# A helical minibinder against an HU family DNA-binding protein

Target, an HU family DNA-binding protein from a Porphyromonadaceae bacterium: MNKGEMIKLIADKHGYTIQDVETIINAFFKHARNILHERERVAISGFGSFVVNQRAARTALNPRTQEVIDVPAKEVVQFVPGKSLLLK

Starting binder, 85 residues: QSEIVERAKLIANIIVFVAEHVKKDEDMSKKEKKEILKKGMRILRKALKKADKEDDEDDREEAIAILRNALSRVEYIDKAVDKMQ

Co-folded model of the target and the binder:
Amino acid sequence: MNKGEMIKLIADKHGYTIQDVETIINAFFKHARNILHERERVAISGFGSFVVNQRAARTALNPRTQEVIDVPAKEVVQFVPGKSLLLK
Amino acid sequence: QSEIVERAKLIANIIVFVAEHVKKDEDMSKKEKKEILKKGMRILRKALKKADKEDDEDDREEAIAILRNALSRVEYIDKAVDKMQ
């Protein structure tokens, strides 16, 4: 299920127009993206949060050449699932 | 622990989040901001109508309070956007 299919499902189930749901969802992700680019957390109460973490620099073995390489530090966006996403 | 109250909290939080960040968006035109705020208010008003039909009085009152608060905040932002140049 992609975003467009989810928008249609929400609109149909709850009696909203597809256009209204799409507009709000697109605005949410646009601004969430901007917040994450500023390295700030986006929390969605009852679902989970998006955080920016720094992955430390490390060394690794190149699997093709078996040479040791340096992997530099970088920033990554991670999703931290809330309890409601626990699978049983 | 009513699903209607939890749904009201999520709808309110999402739409208020959008409204506040739309207001701050310096790259978005006034017309674009107004369109998004109008659609957010339309969703909140429909959610209020649904909440008013809830049989449980405590759940009904709590859901309505959450959604009215969100609608009032978005209406305030909409008026503030009207005054932008």

The site centred on a helical face of the target, running from H14 and the G15–Y16 loop through D20, T23, I24, A27 and F28 to H31. Beside it lay a strand and loop spanning V42 to F47. In the starting design, binder helix 1 put F17, V18 and H21 against the F28 and H31 end, while helix 2 ran from target A27 back to H14. No binding was measured: every structure and effect described here is a prediction.

## Helix 1 and the hydrophobic face

Predicted affinity improved with E6->I/H21->S. Binder position 6 had no steady contact before or after, and the smaller S21 still lay against target H31 but no longer reached I35. These contacts did not explain the gain. The variant became the working design.

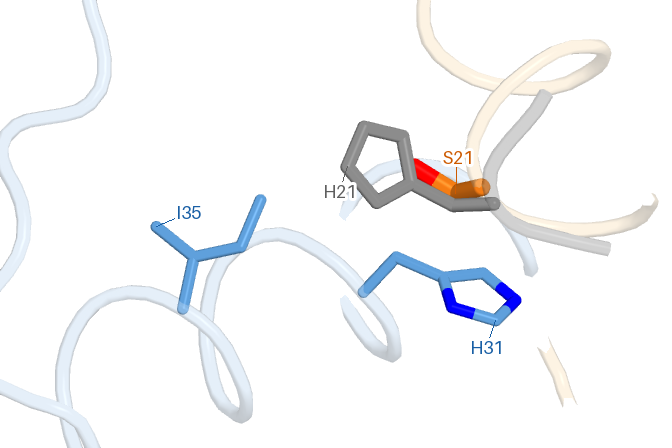
H21->S beside target H31 and I35, with the old side chain gray, the new one orange and target residues blue. The close-ups each come from a single predicted structure, whose polar contacts are dashed; the description keeps to bonds found in a majority of the models.

L10->I/I43->V made no appreciable predicted difference and was not kept. Binder L10 had only grazed the target's I44–F47 stretch, whereas I10 packed against G46 and F47, and binder I6 and N13 gained contacts with target S84 and S45. Meanwhile the shorter V43 lost target D20, and binder V18 lost I24. Gains and losses may have cancelled.

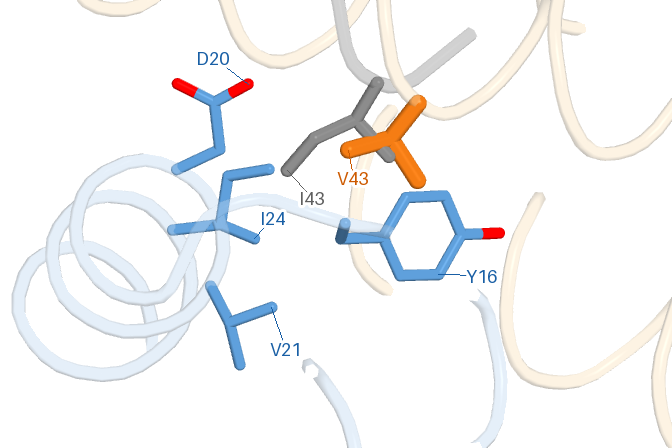
I43->V with target Y16, D20, V21 and I24.

Introduced into the working design, R7->D/V18->I was a predicted setback. Binder R7 had rested on target H14, which the short aspartate did not reach. I18 met the same target I24, A27 and F28 as the valine, so the lost H14 contact was the visible cost, though crowding at 18 was also possible.

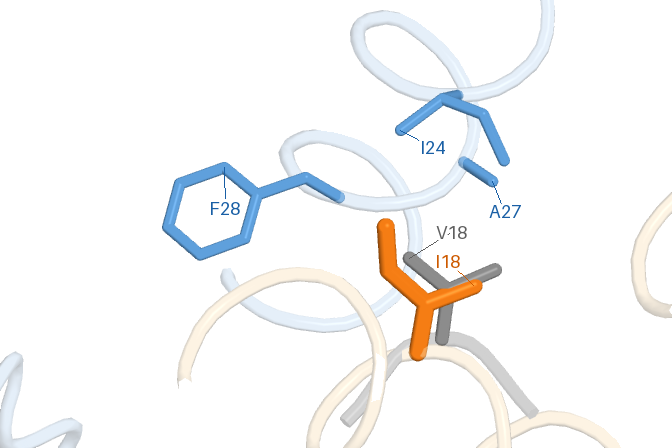
V18->I with target I24, A27 and F28.

Computed affinity was badly compromised by S21->P/I36->F. Binder P21 still touched target H31, and F36 extended its contacts from A27 to T23 and I24. More contact was evidently not enough. Proline lacks the amide hydrogen a helix uses and may have strained helix 1, or the ring may have fitted poorly.

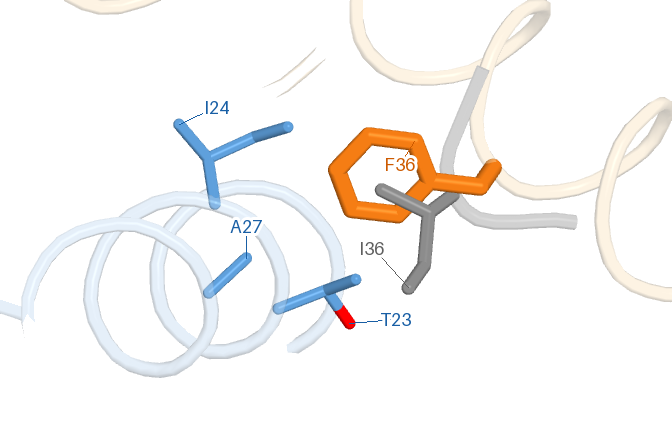
I36->F with target T23, I24 and A27.

V18->M/S21->H was a large predicted regression, leaving no reliable model of the complex. The starting design had accommodated histidine at 21, so suspicion fell on the methionine, which was perhaps too long for the space binder V18 filled against target I24, A27 and F28.

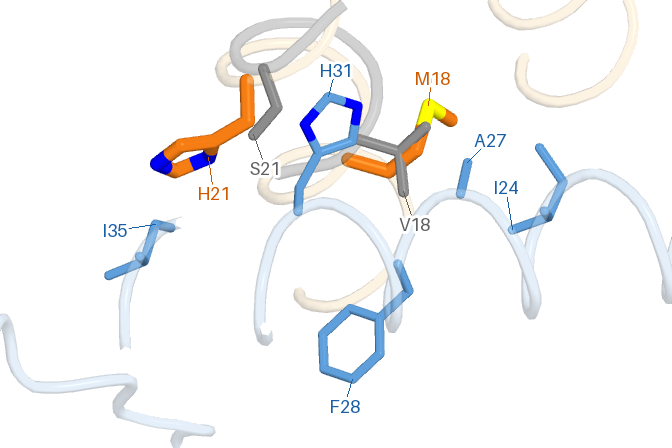
V18->M/S21->H with target I24, A27, F28, H31 and I35.

In the models, I14->K/I15->V was a severe setback, again with no dependable pose. Binder I14 had packed against target F28, while I15 only brushed I24. Putting a charge against that aromatic surface seemed the likelier problem, although the two substitutions were not separated.

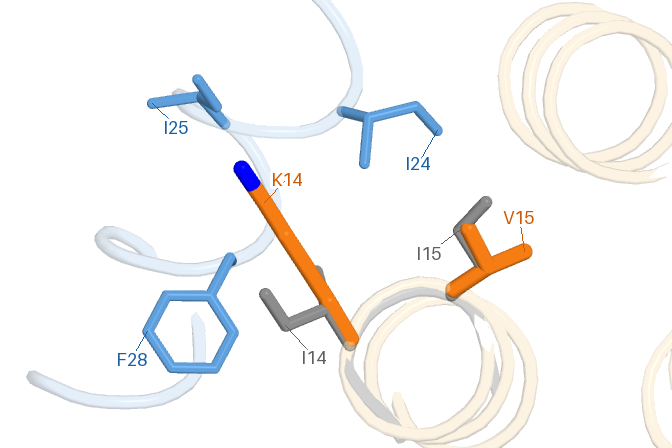
I14->K/I15->V laid onto the earlier design's pose, with target I24, I25 and F28.

## Helix 2 and the target's H14–Y16 turn

Expected affinity rose with K46->Q/K50->E. Binder Q46 stayed against target G15 and Y16, though without the lysine's hydrogen bond to the G15 backbone. E50 kept a hydrogen bond to target H14 and also packed against it. Removing positive charge near target K13 may have helped. Both substitutions entered the working design.

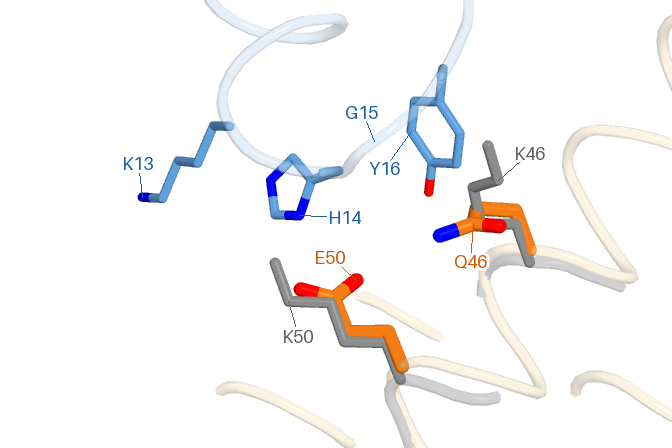
K46->Q/K50->E with target K13, H14, G15 and Y16.

D25->A/Q46->Y fell far behind the working design in the predictions. Alanine gave up the binder's salt bridge from position 25 to target K30, although binder D27 took over that pairing. Y46 touched target Y16 but not G15, and binder E50 lost its hydrogen bond to H14, suggesting that the bulky ring disturbed the fit at this turn.

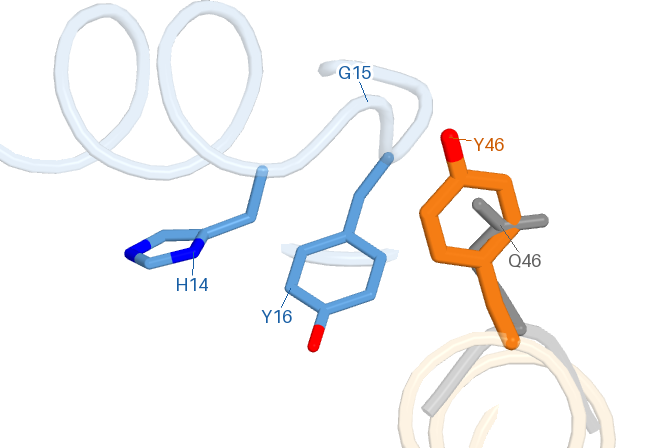
Q46->Y with target H14, G15 and Y16.

## The middle of the site, around target D20, T23 and F28

I36->T/K38->A was a neutral change for predicted binding and was left behind. Binder I36 had packed against target A27, whereas threonine only skimmed T23, I24 and A27. Position 38 had no steady contact either way. Neither side chain appeared to carry much of the interface.

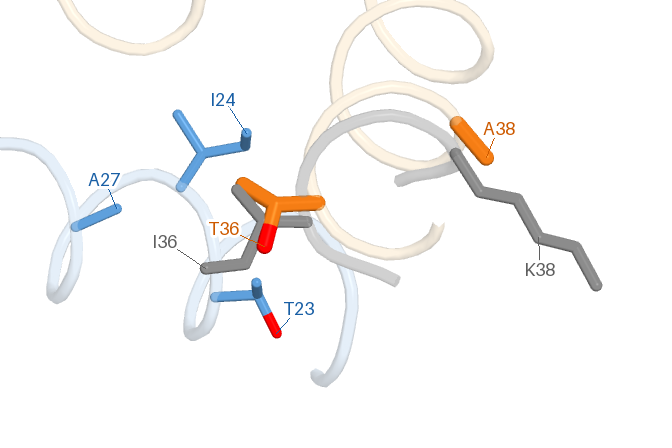
I36->T/K38->A with target T23, I24 and A27.

Predicted affinity dropped with N13->S/K39->H. Binder position 13 remained only loosely in touch with the target strand. K39 had lain along target Q19, D20 and T23, hydrogen bonding to T23. Histidine added I24 and bonded to D20 instead, but probably replaced the lysine's reach and positive charge poorly.

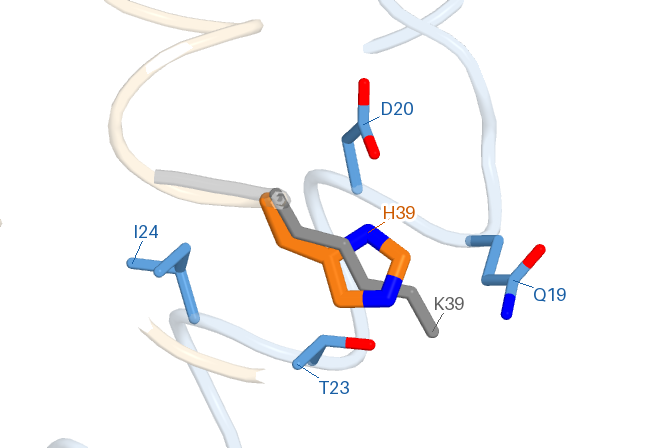
K39->H with target Q19, D20, T23 and I24.

I36->L/K39->Y was a steep computed regression, and the binder could no longer be placed with confidence. The variant altered both the binder's contact with target A27 and its hydrogen bond to T23. A rigid, uncharged ring was plausibly a poor substitute for lysine beside target D20, but leucine could have contributed.

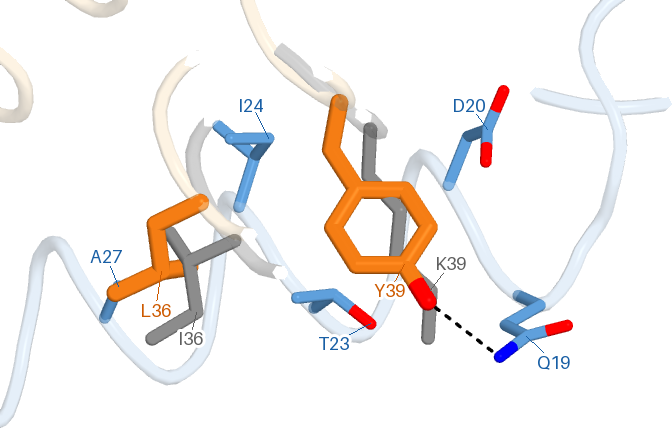
K39->Y/I36->L with target Q19, D20, T23, I24 and A27.

Introduced together, F17->V/G40->L dealt predicted binding a heavy setback, with no trustworthy pose. Binder F17 had spanned target F28, H31, A32 and I35, a reach valine could hardly match. Binder G40 sat just off target I24, where there may have been no room for leucine.

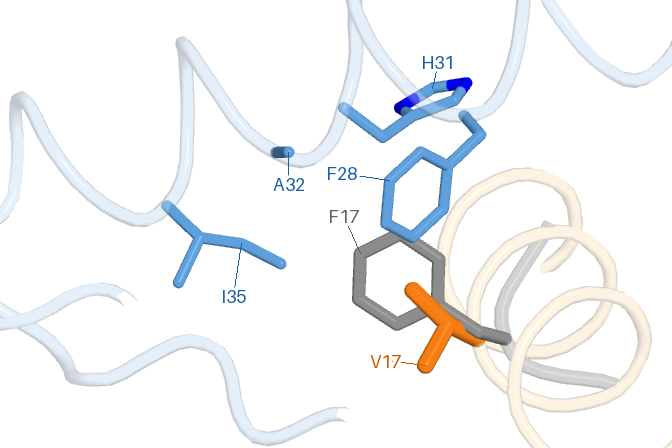
F17->V with target F28, H31, A32 and I35.

Modelled affinity fell sharply with L10->F/K39->E, and no convincing complex emerged. Glutamate in place of binder K39 would put a negative charge beside target D20, a likely repulsion. The phenylalanine may also have been too large where binder L10 had grazed target I44 and S45.

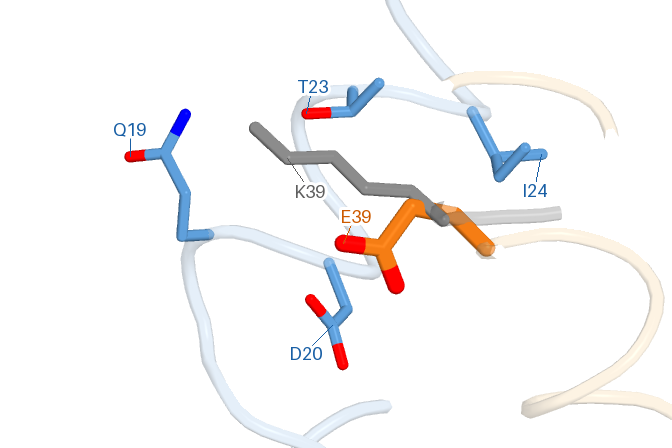
K39->E with target Q19, D20, T23 and I24.

## Polar contacts to target H14, D20 and K30

R42->Y/E50->N was predicted to be far weaker than the working design. Binder R42 had formed a salt bridge with target D20, which tyrosine scarcely touched. N50 only brushed target H14, without the glutamate's hydrogen bond, and binder Q46 slipped off G15. Helix 2 seemed to have loosened at both positions.

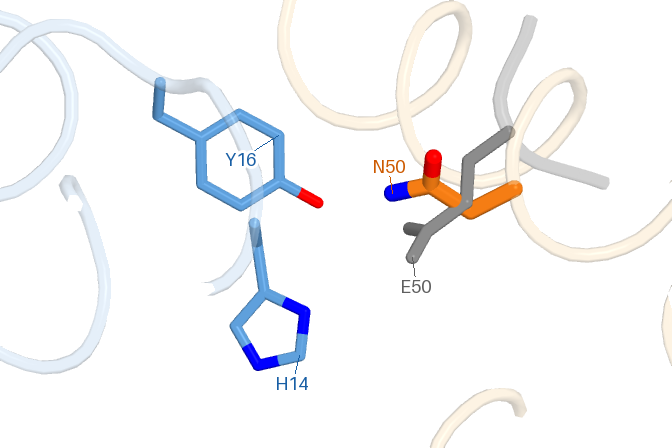
E50->N with target H14 and Y16.

D25->G/E50->T set predicted binding back. Binder G25 lost the salt bridge to target K30 and the contact with H31, while T50 had no steady hold on H14. Binder Q46 again left target G15. With polar contacts removed at both ends of the site, either substitution could have been responsible.

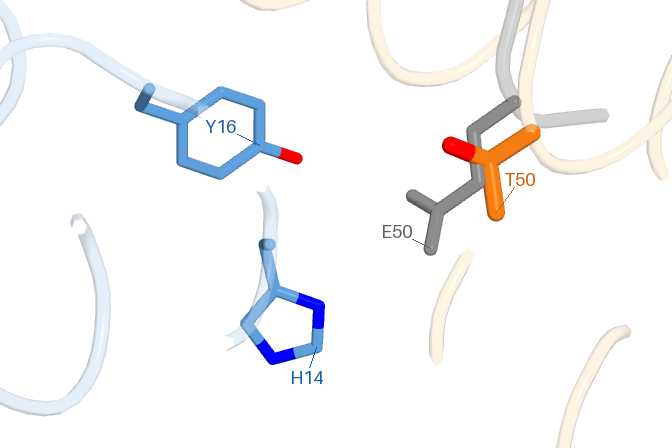
E50->T with target H14 and Y16.

Computed affinity declined with S21->Q/K39->I. Binder Q21 reached target I35 as well as H31. I39 packed against target D20, T23 and I24 but could not hydrogen bond to T23, and binder I36 and Q46 lost their contacts with A27 and G15. Added packing apparently did not make up for the lysine's polar group.

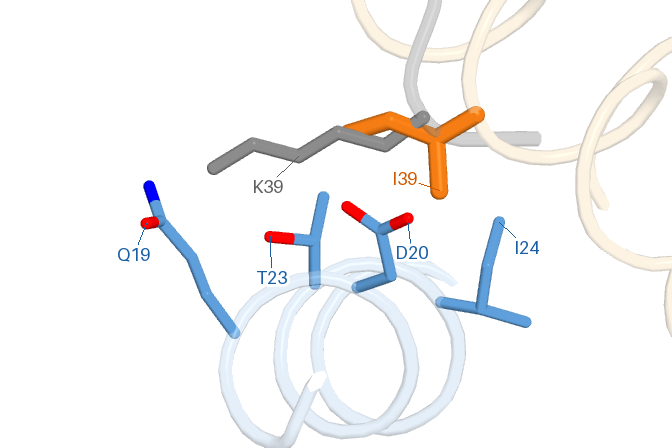
K39->I with target Q19, D20, T23 and I24.

## Helix 1 and the target's V42–F47 edge

L10->I/E50->N was a predicted improvement on the working design and was carried forward. Binder I10 again settled against target G46 and F47, with I6 meeting S84 and N13 meeting S45. This time N50 hydrogen bonded to the target H14 backbone, though binder I36 left A27. In hindsight, the earlier pairings with I43->V and R42->Y may have masked what these substitutions offered.

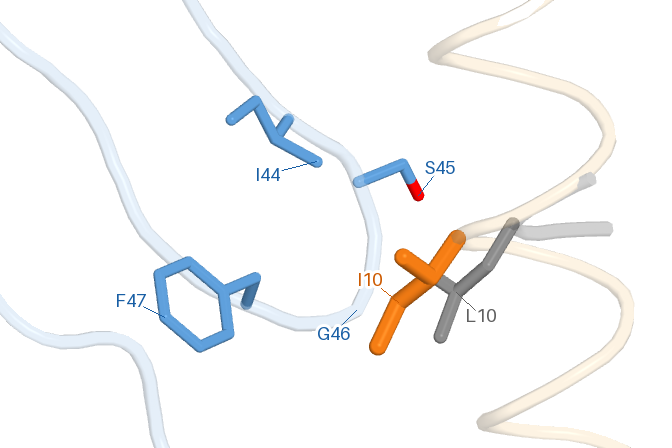
L10->I with target I44, S45, G46 and F47.

Introduced into this binder, N13->S/F17->Q improved predicted binding and was kept. Binder N13 had by now been hydrogen bonded to the target S45 backbone, and serine kept that bond while adding the A43 backbone. Q17 gave up the ring's packing against target A32, I35 and V42, but stayed on F28 and hydrogen bonded to H31 and the A43 backbone. Binder K9 and I10 gained contacts along the same edge, while V18 lost target I24. An exposed strand edge offers unpaired backbone groups, which probably suited these polar side chains.

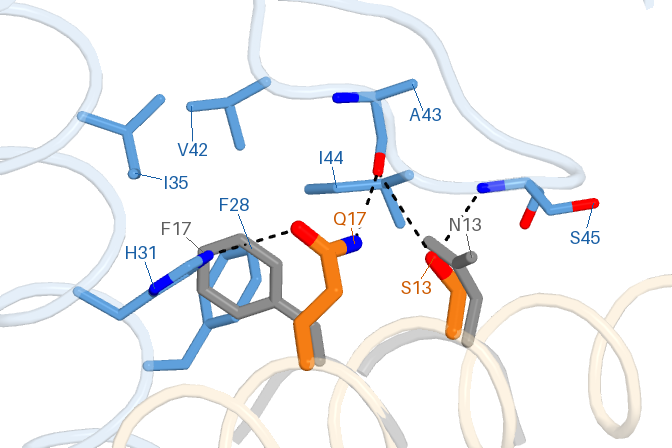
F17->Q/N13->S with target F28, H31, I35, V42, A43, I44 and S45.

## The complete interface

That variant was the best overall, with a confidently modelled interface and far better predicted binding than the start. It differed from the starting binder by E6->I/L10->I/N13->S/F17->Q/H21->S/K46->Q/K50->N.

Final binder: QSEIVIRAKIIASIIVQVAESVKKDEDMSKKEKKEILKKGMRILRQALKNADKEDDEDDREEAIAILRNALSRVEYIDKAVDKMQ

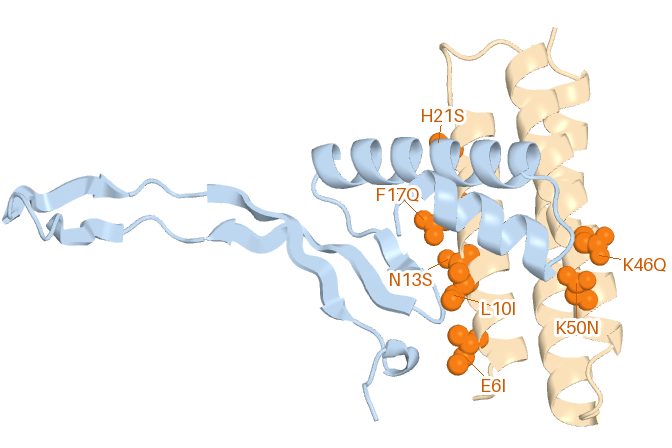
The final complex, with the target pale blue, the binder pale orange and side chains that differ from the start as orange spheres.

Substitutions always came in pairs, so preferences at single positions remain inferences. On helix 1, the predictions favored a compact hydrophobic centre, with binder I14 and V18 against target F28 and A27. Along the target's A43–F47 edge they favored isoleucine at binder position 10 and hydrogen-bonding side chains at 13 and 17, serine and glutamine. Binder I6, R7 and a small S21 completed this side, against target S84, H14 and H31.

Elsewhere, the predictions favored keeping binder K39 and R42 around target D20 and T23, I43 against Y16 and I24, and D25 paired with K30. Every variant that replaced K39, R42 or D25 fared worse. At the target's H14–Y16 turn they favored glutamine at binder 46 and a side chain at 50 able to hydrogen bond to H14. They argued against a charge at binder 14, proline at 21, an acid at 39, and larger side chains at 18, 40 or 46.